Minibinder design against a DUF3168 domain-containing protein

This site on a DUF3168 domain-containing protein posed a problem of mixed chemistry. A helix bearing both basic and hydrophobic side chains lay beside a strand with a tryptophan and an aspartate, flanked by loops mixing charged and nonpolar residues. A binder had to cover the greasy parts without leaving buried charges unpaired.

Target sequence: MKKEILKTVMERIREKVPELRWVDADEGQLDFQDSRPPVAFPCCLVELSYPGAENMSAAHPGMQRVQVSLELKIGFNDCASFNVNKPLQVQETAFARLDMVEALHRAVQGFKMENCAKSFRRARCRPQKRPDGLKVYEVVYTADFIDNI

Starting 92-residue minibinder: MSKKEKKELLKGVLSENFIRTIRKILEASKDEEAREEARFRIKLKAENVEENLGDKEIAKKLKEVAESNFDDFEEILKGFEKIKKIIDEKYS

A model of the two together, with the target as the first chain:
């Protein structure tokens, strides 16, 4: 179940957001202080976590309802800004970042896969505050799955 | 993407963070579940190499490491070092 969710989500993101040059599991690639992140930009790093699980009932002793948190980091390394005094192409690049975050949202919001009791729904989207100048958006989705042992 | 950039990204696939992740998985428990988790992570990395960089040869080499009958981290590390050498030769 865990492996299938991670693989399926990555495949969907690649299919629906082909402008991403890098999709991978989050291993801290954007957290390096002294080295270039080992990714191509724009990137999407994917992390799954399991904040909770509940047993279904005594009638179904091997079944659990498992909460899944899908944590995405969308990274950009351009120098674009929204400053109206910059060339139009620079401003268009900055708006393109927001368009890509929206495209990712359309790919994941409401996405439903096998054993999914509740589809993925966005819980949070915000830019990271970063000293290194990278532009990174954190987006969190939640879903519920039925796990049967 | 330049050849230099592609070489750096391919070597970054086998970053210290990734290698440490595999080490931690295999050292947390020494059972088949830990080995299968490590295999999954390496296979996923192989798929991502093919998808992100289009390098089917390196992706195949990573899959071969994942599908080997390894028992411990040292055997995996030997496979990773061979792949790093192949990357260096391919993009010299």
């Amino acid at each position: 179940m865990k492996k299938e969710i991670l693989k399926t989500v990555m495949e969907r993101i690649r299919e629906k957001v082909p402008e991403l040059r890098w999709v991978d599991a989050d291993e801290g690639q954007l957290d390096f202080q002294d080295s270039r992140p080992p990714v191509a930009f724009p990137c999407c790093l994917v992390e799954l976590s399991y904040p909770g699980a509940e047993n279904m009932s005594a009638a179904h002793p091997g079944m659990q309802r498992v909460q899944v948190s899908l944590e995405l980091k969308i990274g950009f390394n351009d120098c674009a800004s929204f400053n109206v005094n910059k060339p139009l192409q620079v401003q268009e690049t900055a708006f393109a970042r927001l368009d890509m975050v929206e495209a990712l949202h359309r790919a994941v919001q409401g996405f439903k896969m096998e054993n999914c009791a509740k589809s993925f729904r966005r819980a949070r989207c915000r830019p990271q505050k970063r000293p290194d100048g990278l532009k990174v958006y954190e987006v969190v989705y939640t879903a519920d799955f039925i796990d049967n042992i | 993407m330049s050849k230099k950039e592609k070489k750096e990204l391919l070597k970054g696939v086998l970053s210290e963070n990734f290698i440490r992740t595999i080490r931690k998985i295999l050292e947390a428990s020494k059972d088949e579940e830990a080995r299968e988790e490590a295999r999954f992570r390496i296979k996923l990395k192989a798929e991502n190499v093919e998808e992100n960089l289009g390098d089917k040869e390196i992706a195949k080499k990573l899959k071969e490491v994942a599908e080997s009958n390894f028992d411990d981290f040292e055997e995996i590390l030997k496979g990773f070092e061979k792949i790093k050498k192949i990357i260096d030769e391919k993009y010299s």

All structures and all gains or losses in binding came from computation, and none was checked by experiment. Each design was made from, and compared with, the current lead, initially the starting sequence. Mutations always refer to the binder.

The first design combined R41->L and E47->D in helix 2. R41 had grazed target A25, and E47 had sat near the like charge of target E11. The pair ranked lower than the start. Neither new residue held a steady contact, so removing the apparent repulsion brought no net benefit, and the two effects could not be separated.

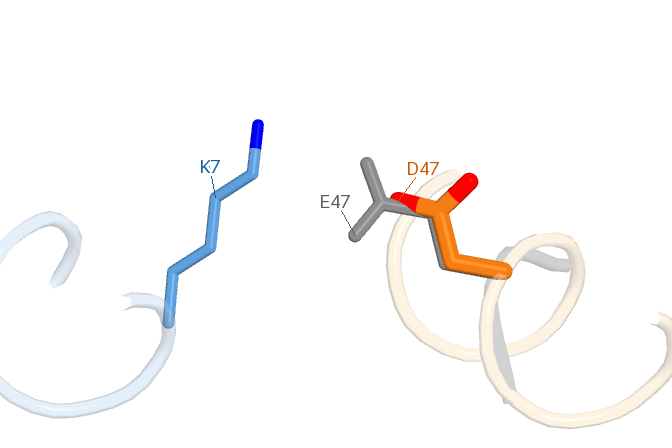
E47->D near target K7, with the old side chain in gray, the new one in orange and the target in blue. Dashes in these pictures mark polar contacts in a single prediction; a bond that most other predictions lack is treated as absent in the text.

E37->W replaced a helix 2 glutamate that had only brushed target K3. The calculation strongly disfavored it, and no reliable binding pose emerged. The bulky indole may have crowded this edge of the site, or the lost negative charge may have complemented the nearby lysines.

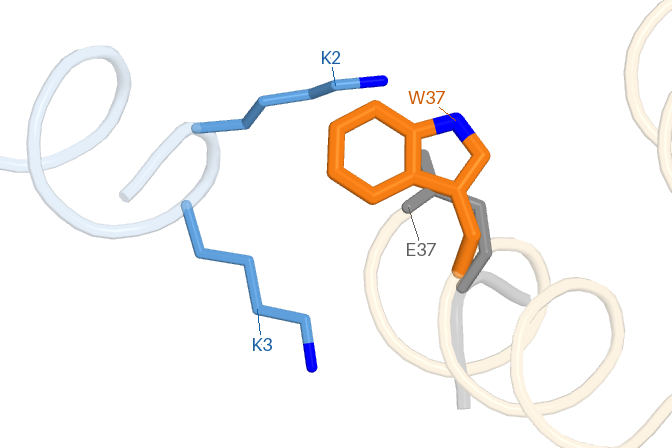
E37->W with target K2 and K3.

In helix 1, L9->F altered a leucine nestled against target W22, P38, V39 and A40. This design underperformed badly in silico and could not be placed with confidence. The hydrophobic patch probably fitted a branched leucine more readily than a larger, rigid ring.

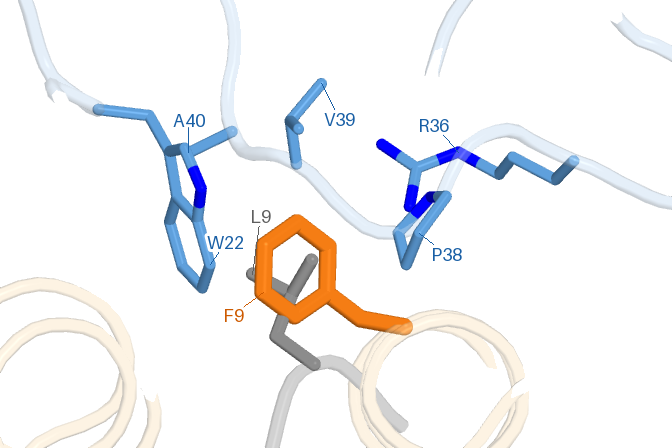
L9->F with target W22, R36, P38, V39 and A40.

N48->F changed a helix 2 asparagine that hydrogen-bonded to target R14 and D24 and also packed against D24. It ranked far lower, with no dependable pose. A phenyl ring can make neither hydrogen bond and would likely have left both charges poorly satisfied.

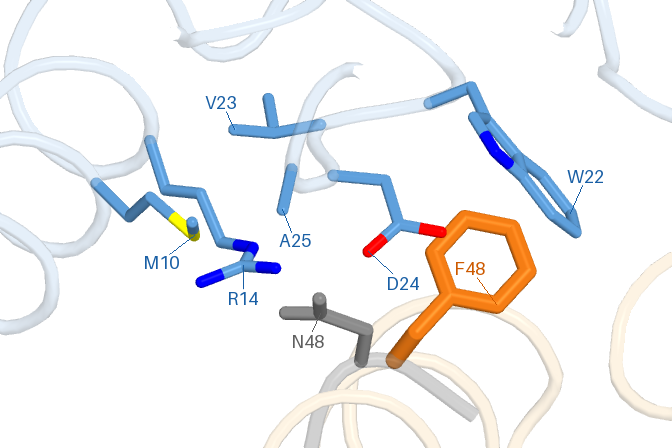
N48->F laid onto the earlier pose, with target M10, R14, W22, V23, D24 and A25.

R41->V revisited the arginine that grazed target A25. The calculation disfavored it. Valine made only glancing contact with target E27. Both designs with a hydrophobic residue here fell behind, perhaps because arginine's charge suited the acidic surroundings even without a steady salt bridge.

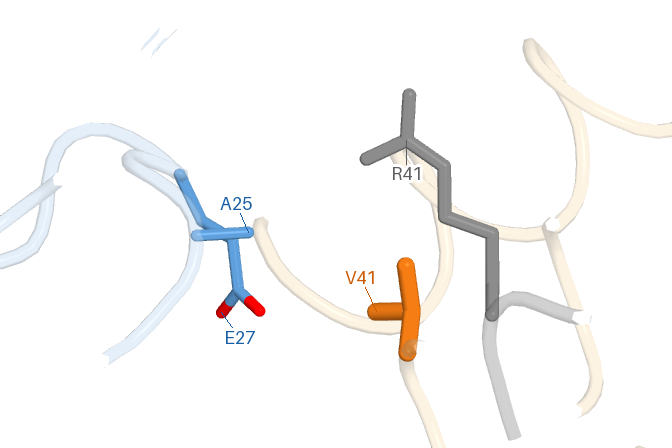
R41->V with target A25 and E27.

F40->D exchanged a helix 2 ring that lay against target K3 and L6. It was predicted to destabilize the complex severely, and the pose became uncertain. Despite the nearby lysine, a small carboxylate was presumably a poor substitute for nonpolar packing on the target helix.

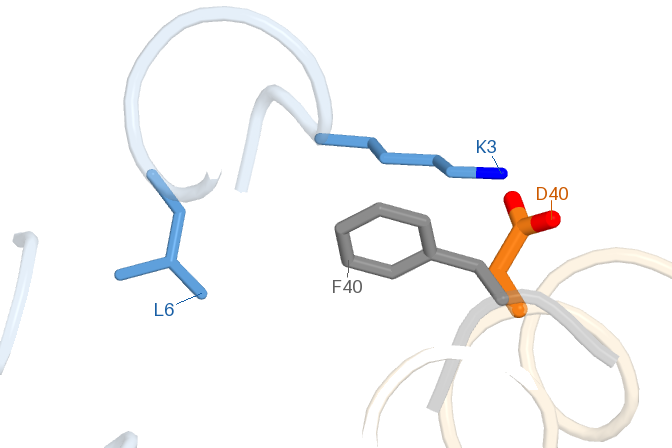
F40->D with target K3 and L6.

D71->Q removed a charge from a binder loop that had no steady contact with the target. It outperformed the start in silico and became the current lead. Q71 made no steady contact either. Elsewhere, binder N17 gained packing on target E27 and a hydrogen bond to the G28 backbone, binder N52 gained a hydrogen bond to target R14, and binder F40 lost target L6. Any effect was presumably indirect, since local contacts did not explain it.

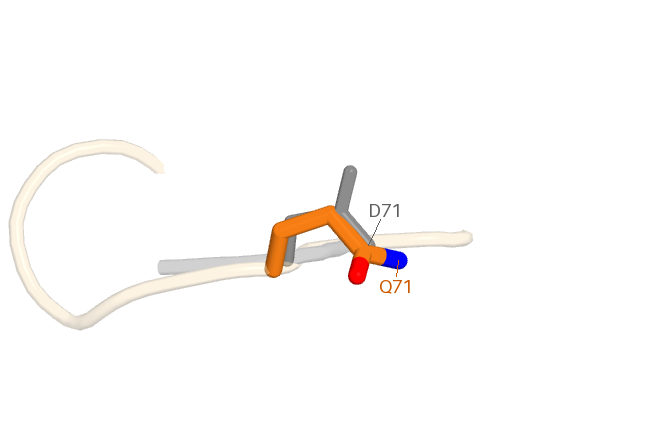
D71->Q, with no target residue close enough to be drawn.

R20->K and E51->K were made together. R20, in helix 1, had no steady partner, while E51, in helix 2, rested against target R14. The design ranked lower than the current lead. K20 stayed free and K51 still packed on R14, but binder N52 lost its hydrogen bond to that arginine. Binder F40 picked up target K7, and binder E47 again approached target E11. A positive charge beside R14 was a plausible liability, though it was not tested alone.

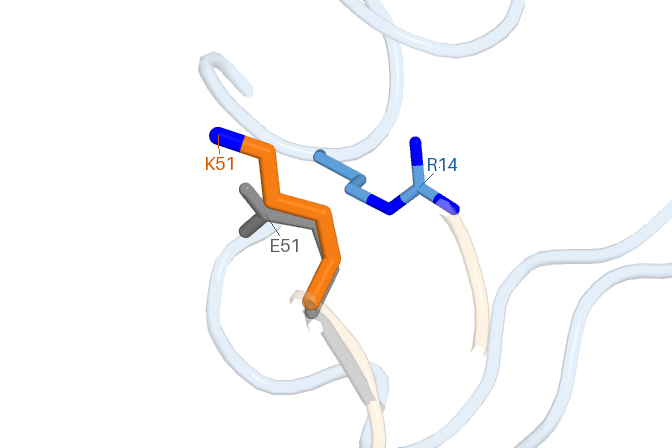
E51->K with target R14.

N48->Q added one methylene to the amide that bonded to target R14 and D24. It was heavily disfavored by the calculation, which found no convincing pose. Since glutamine kept the amide chemistry and fared poorly like phenylalanine, this position seemed to depend on asparagine's short reach.

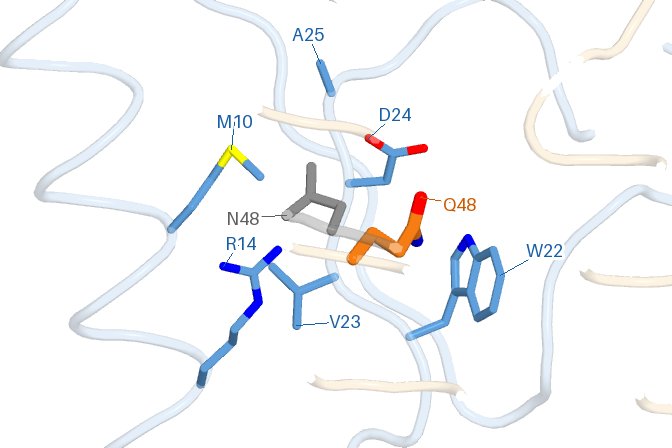
N48->Q with target M10, R14, W22, V23, D24 and A25.

Another design paired N48->Q with N17->L. Alongside the bonds from N48 to target R14 and D24, this involved a helix 1 asparagine that packed on target E27 and bonded to the E27 and G28 backbone. It ranked far lower and lacked a trustworthy pose. N48->Q alone had done the same, so little could be inferred about L17.

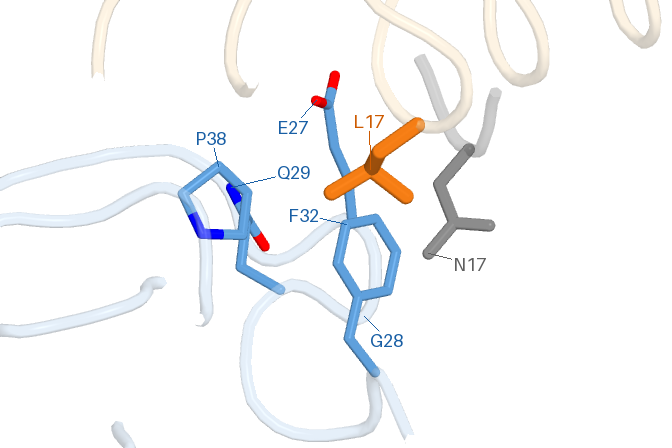
N17->L with target E27, G28, Q29, F32 and P38.

V13->S and S15->I both lay in helix 1, where V13 packed against target W22 and S15 had no steady contact. Together they were predicted to destabilize the complex greatly. No pose was well enough defined to show which mutation was responsible.

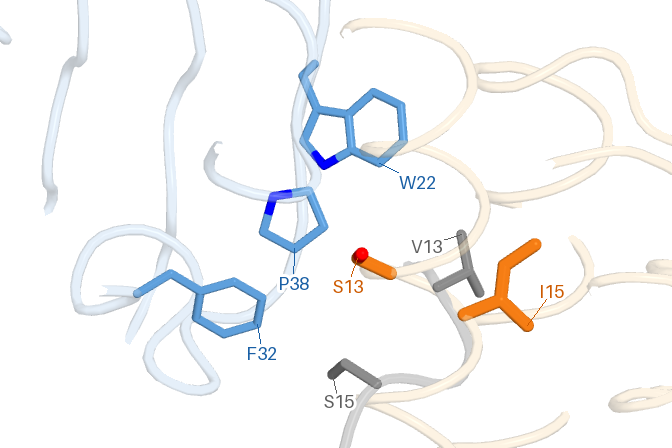
V13->S and S15->I laid onto the earlier pose, with target W22, F32 and P38.

V13->S was then made alone, again replacing the valine on target W22. The calculation favored it, and it joined D71->Q in the current lead. Serine only skimmed W22, so contacts did not account for the gain, although a smaller residue may have let the helix settle. The comparison implicated S15->I in the preceding loss, at least alongside S13.

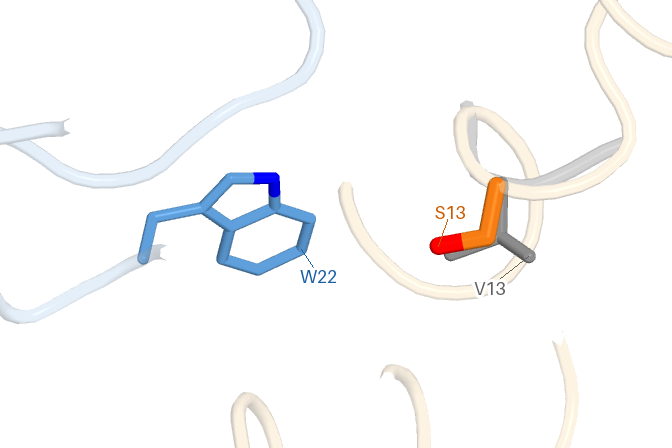
V13->S with target W22.

L53->Y enlarged a helix 2 leucine that also packed on target W22. It underperformed by a wide margin in silico, leaving the binder's placement unresolved. As at position 9, an aromatic ring was probably too bulky beside the tryptophan.

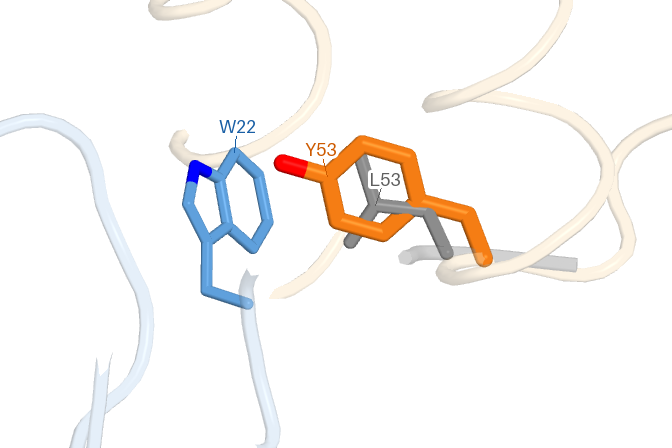
L53->Y laid onto the earlier pose, with target W22.

E16->A and N17->L changed neighbors in helix 1. E16 had no steady contact, whereas N17 packed on target E27 and bonded to the E27 and G28 backbone. This design ranked higher and became the current lead. A16 now packed on target F32, and L17 lay against E27 without the hydrogen bonds. Binder F40 regained target L6, while binder F18 left E27. A more nonpolar surface apparently suited this loop.

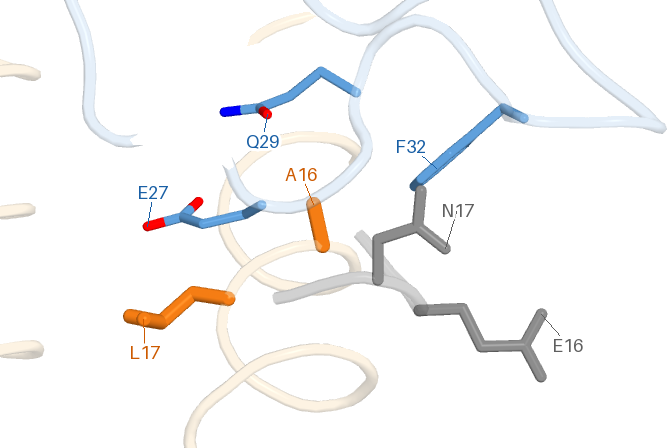
E16->A and N17->L with target E27, Q29 and F32, the old binder laid onto the new pose.

L17->N restored asparagine in place of the leucine on target E27, keeping A16. The reversal was strongly disfavored by the calculation. N17 recovered its backbone hydrogen bonds and packed on E27, as did binder F18, but A16 lost target F32. Leucine therefore mattered in this background, possibly by positioning the helix so that alanine could reach F32. Extra hydrogen bonds did not ensure better predicted binding.

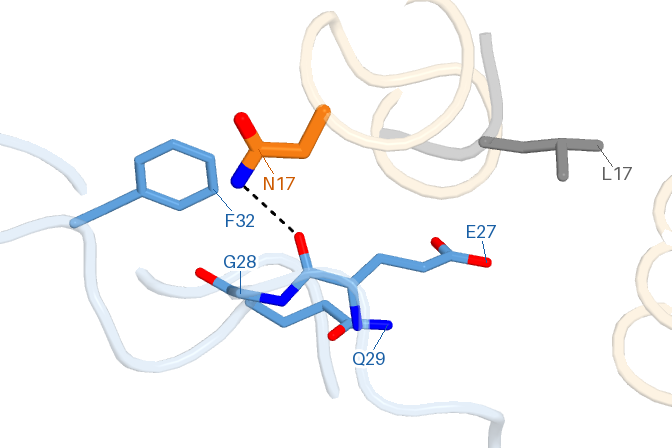
L17->N with target E27, G28, Q29 and F32, the old binder laid onto the new pose.

The best design carried V13->S, E16->A, N17->L and D71->Q. It ranked far higher than the start and had a confidently predicted interface.

Final sequence: MSKKEKKELLKGSLSALFIRTIRKILEASKDEEAREEARFRIKLKAENVEENLGDKEIAKKLKEVAESNFQDFEEILKGFEKIKKIIDEKYS

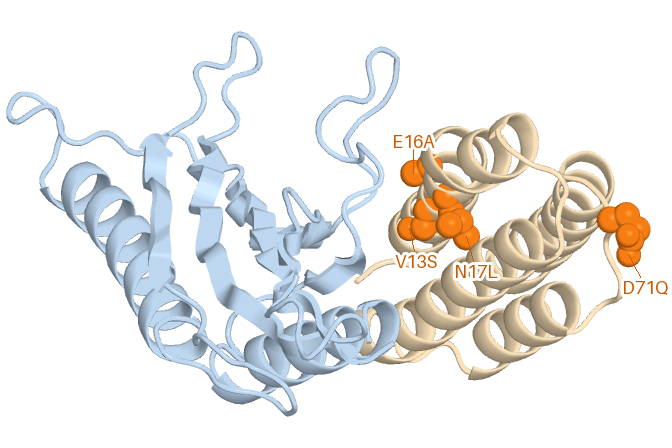
The final complex, with the target in pale blue, the binder in pale orange and side chains that differ from the start as orange spheres.

The predictions favored leucines at binder positions 9 and 53 against target W22, a large nonpolar F40 on the target helix, and a short amide at 48 bridging target R14 and D24. They also favored A16 together with L17 against target F32 and E27, serine over valine at 13, and glutamine over aspartate at 71. In the final model, binder L44 covered target L6 and M10, and binder N52 bonded to target R14 and the V23 backbone. Salt bridges joined binder K45 to target D24 and E27, binder E47 to target K7, and binder E5 and E8 to target R36, though these were not tested individually.

The calculations argued against aromatic rings at binder positions 9, 37, 48 and 53, a longer amide at 48, aspartate at 40 and a hydrophobic replacement for R41. Isoleucine at 15 and, less certainly, lysine at 51 also looked best avoided.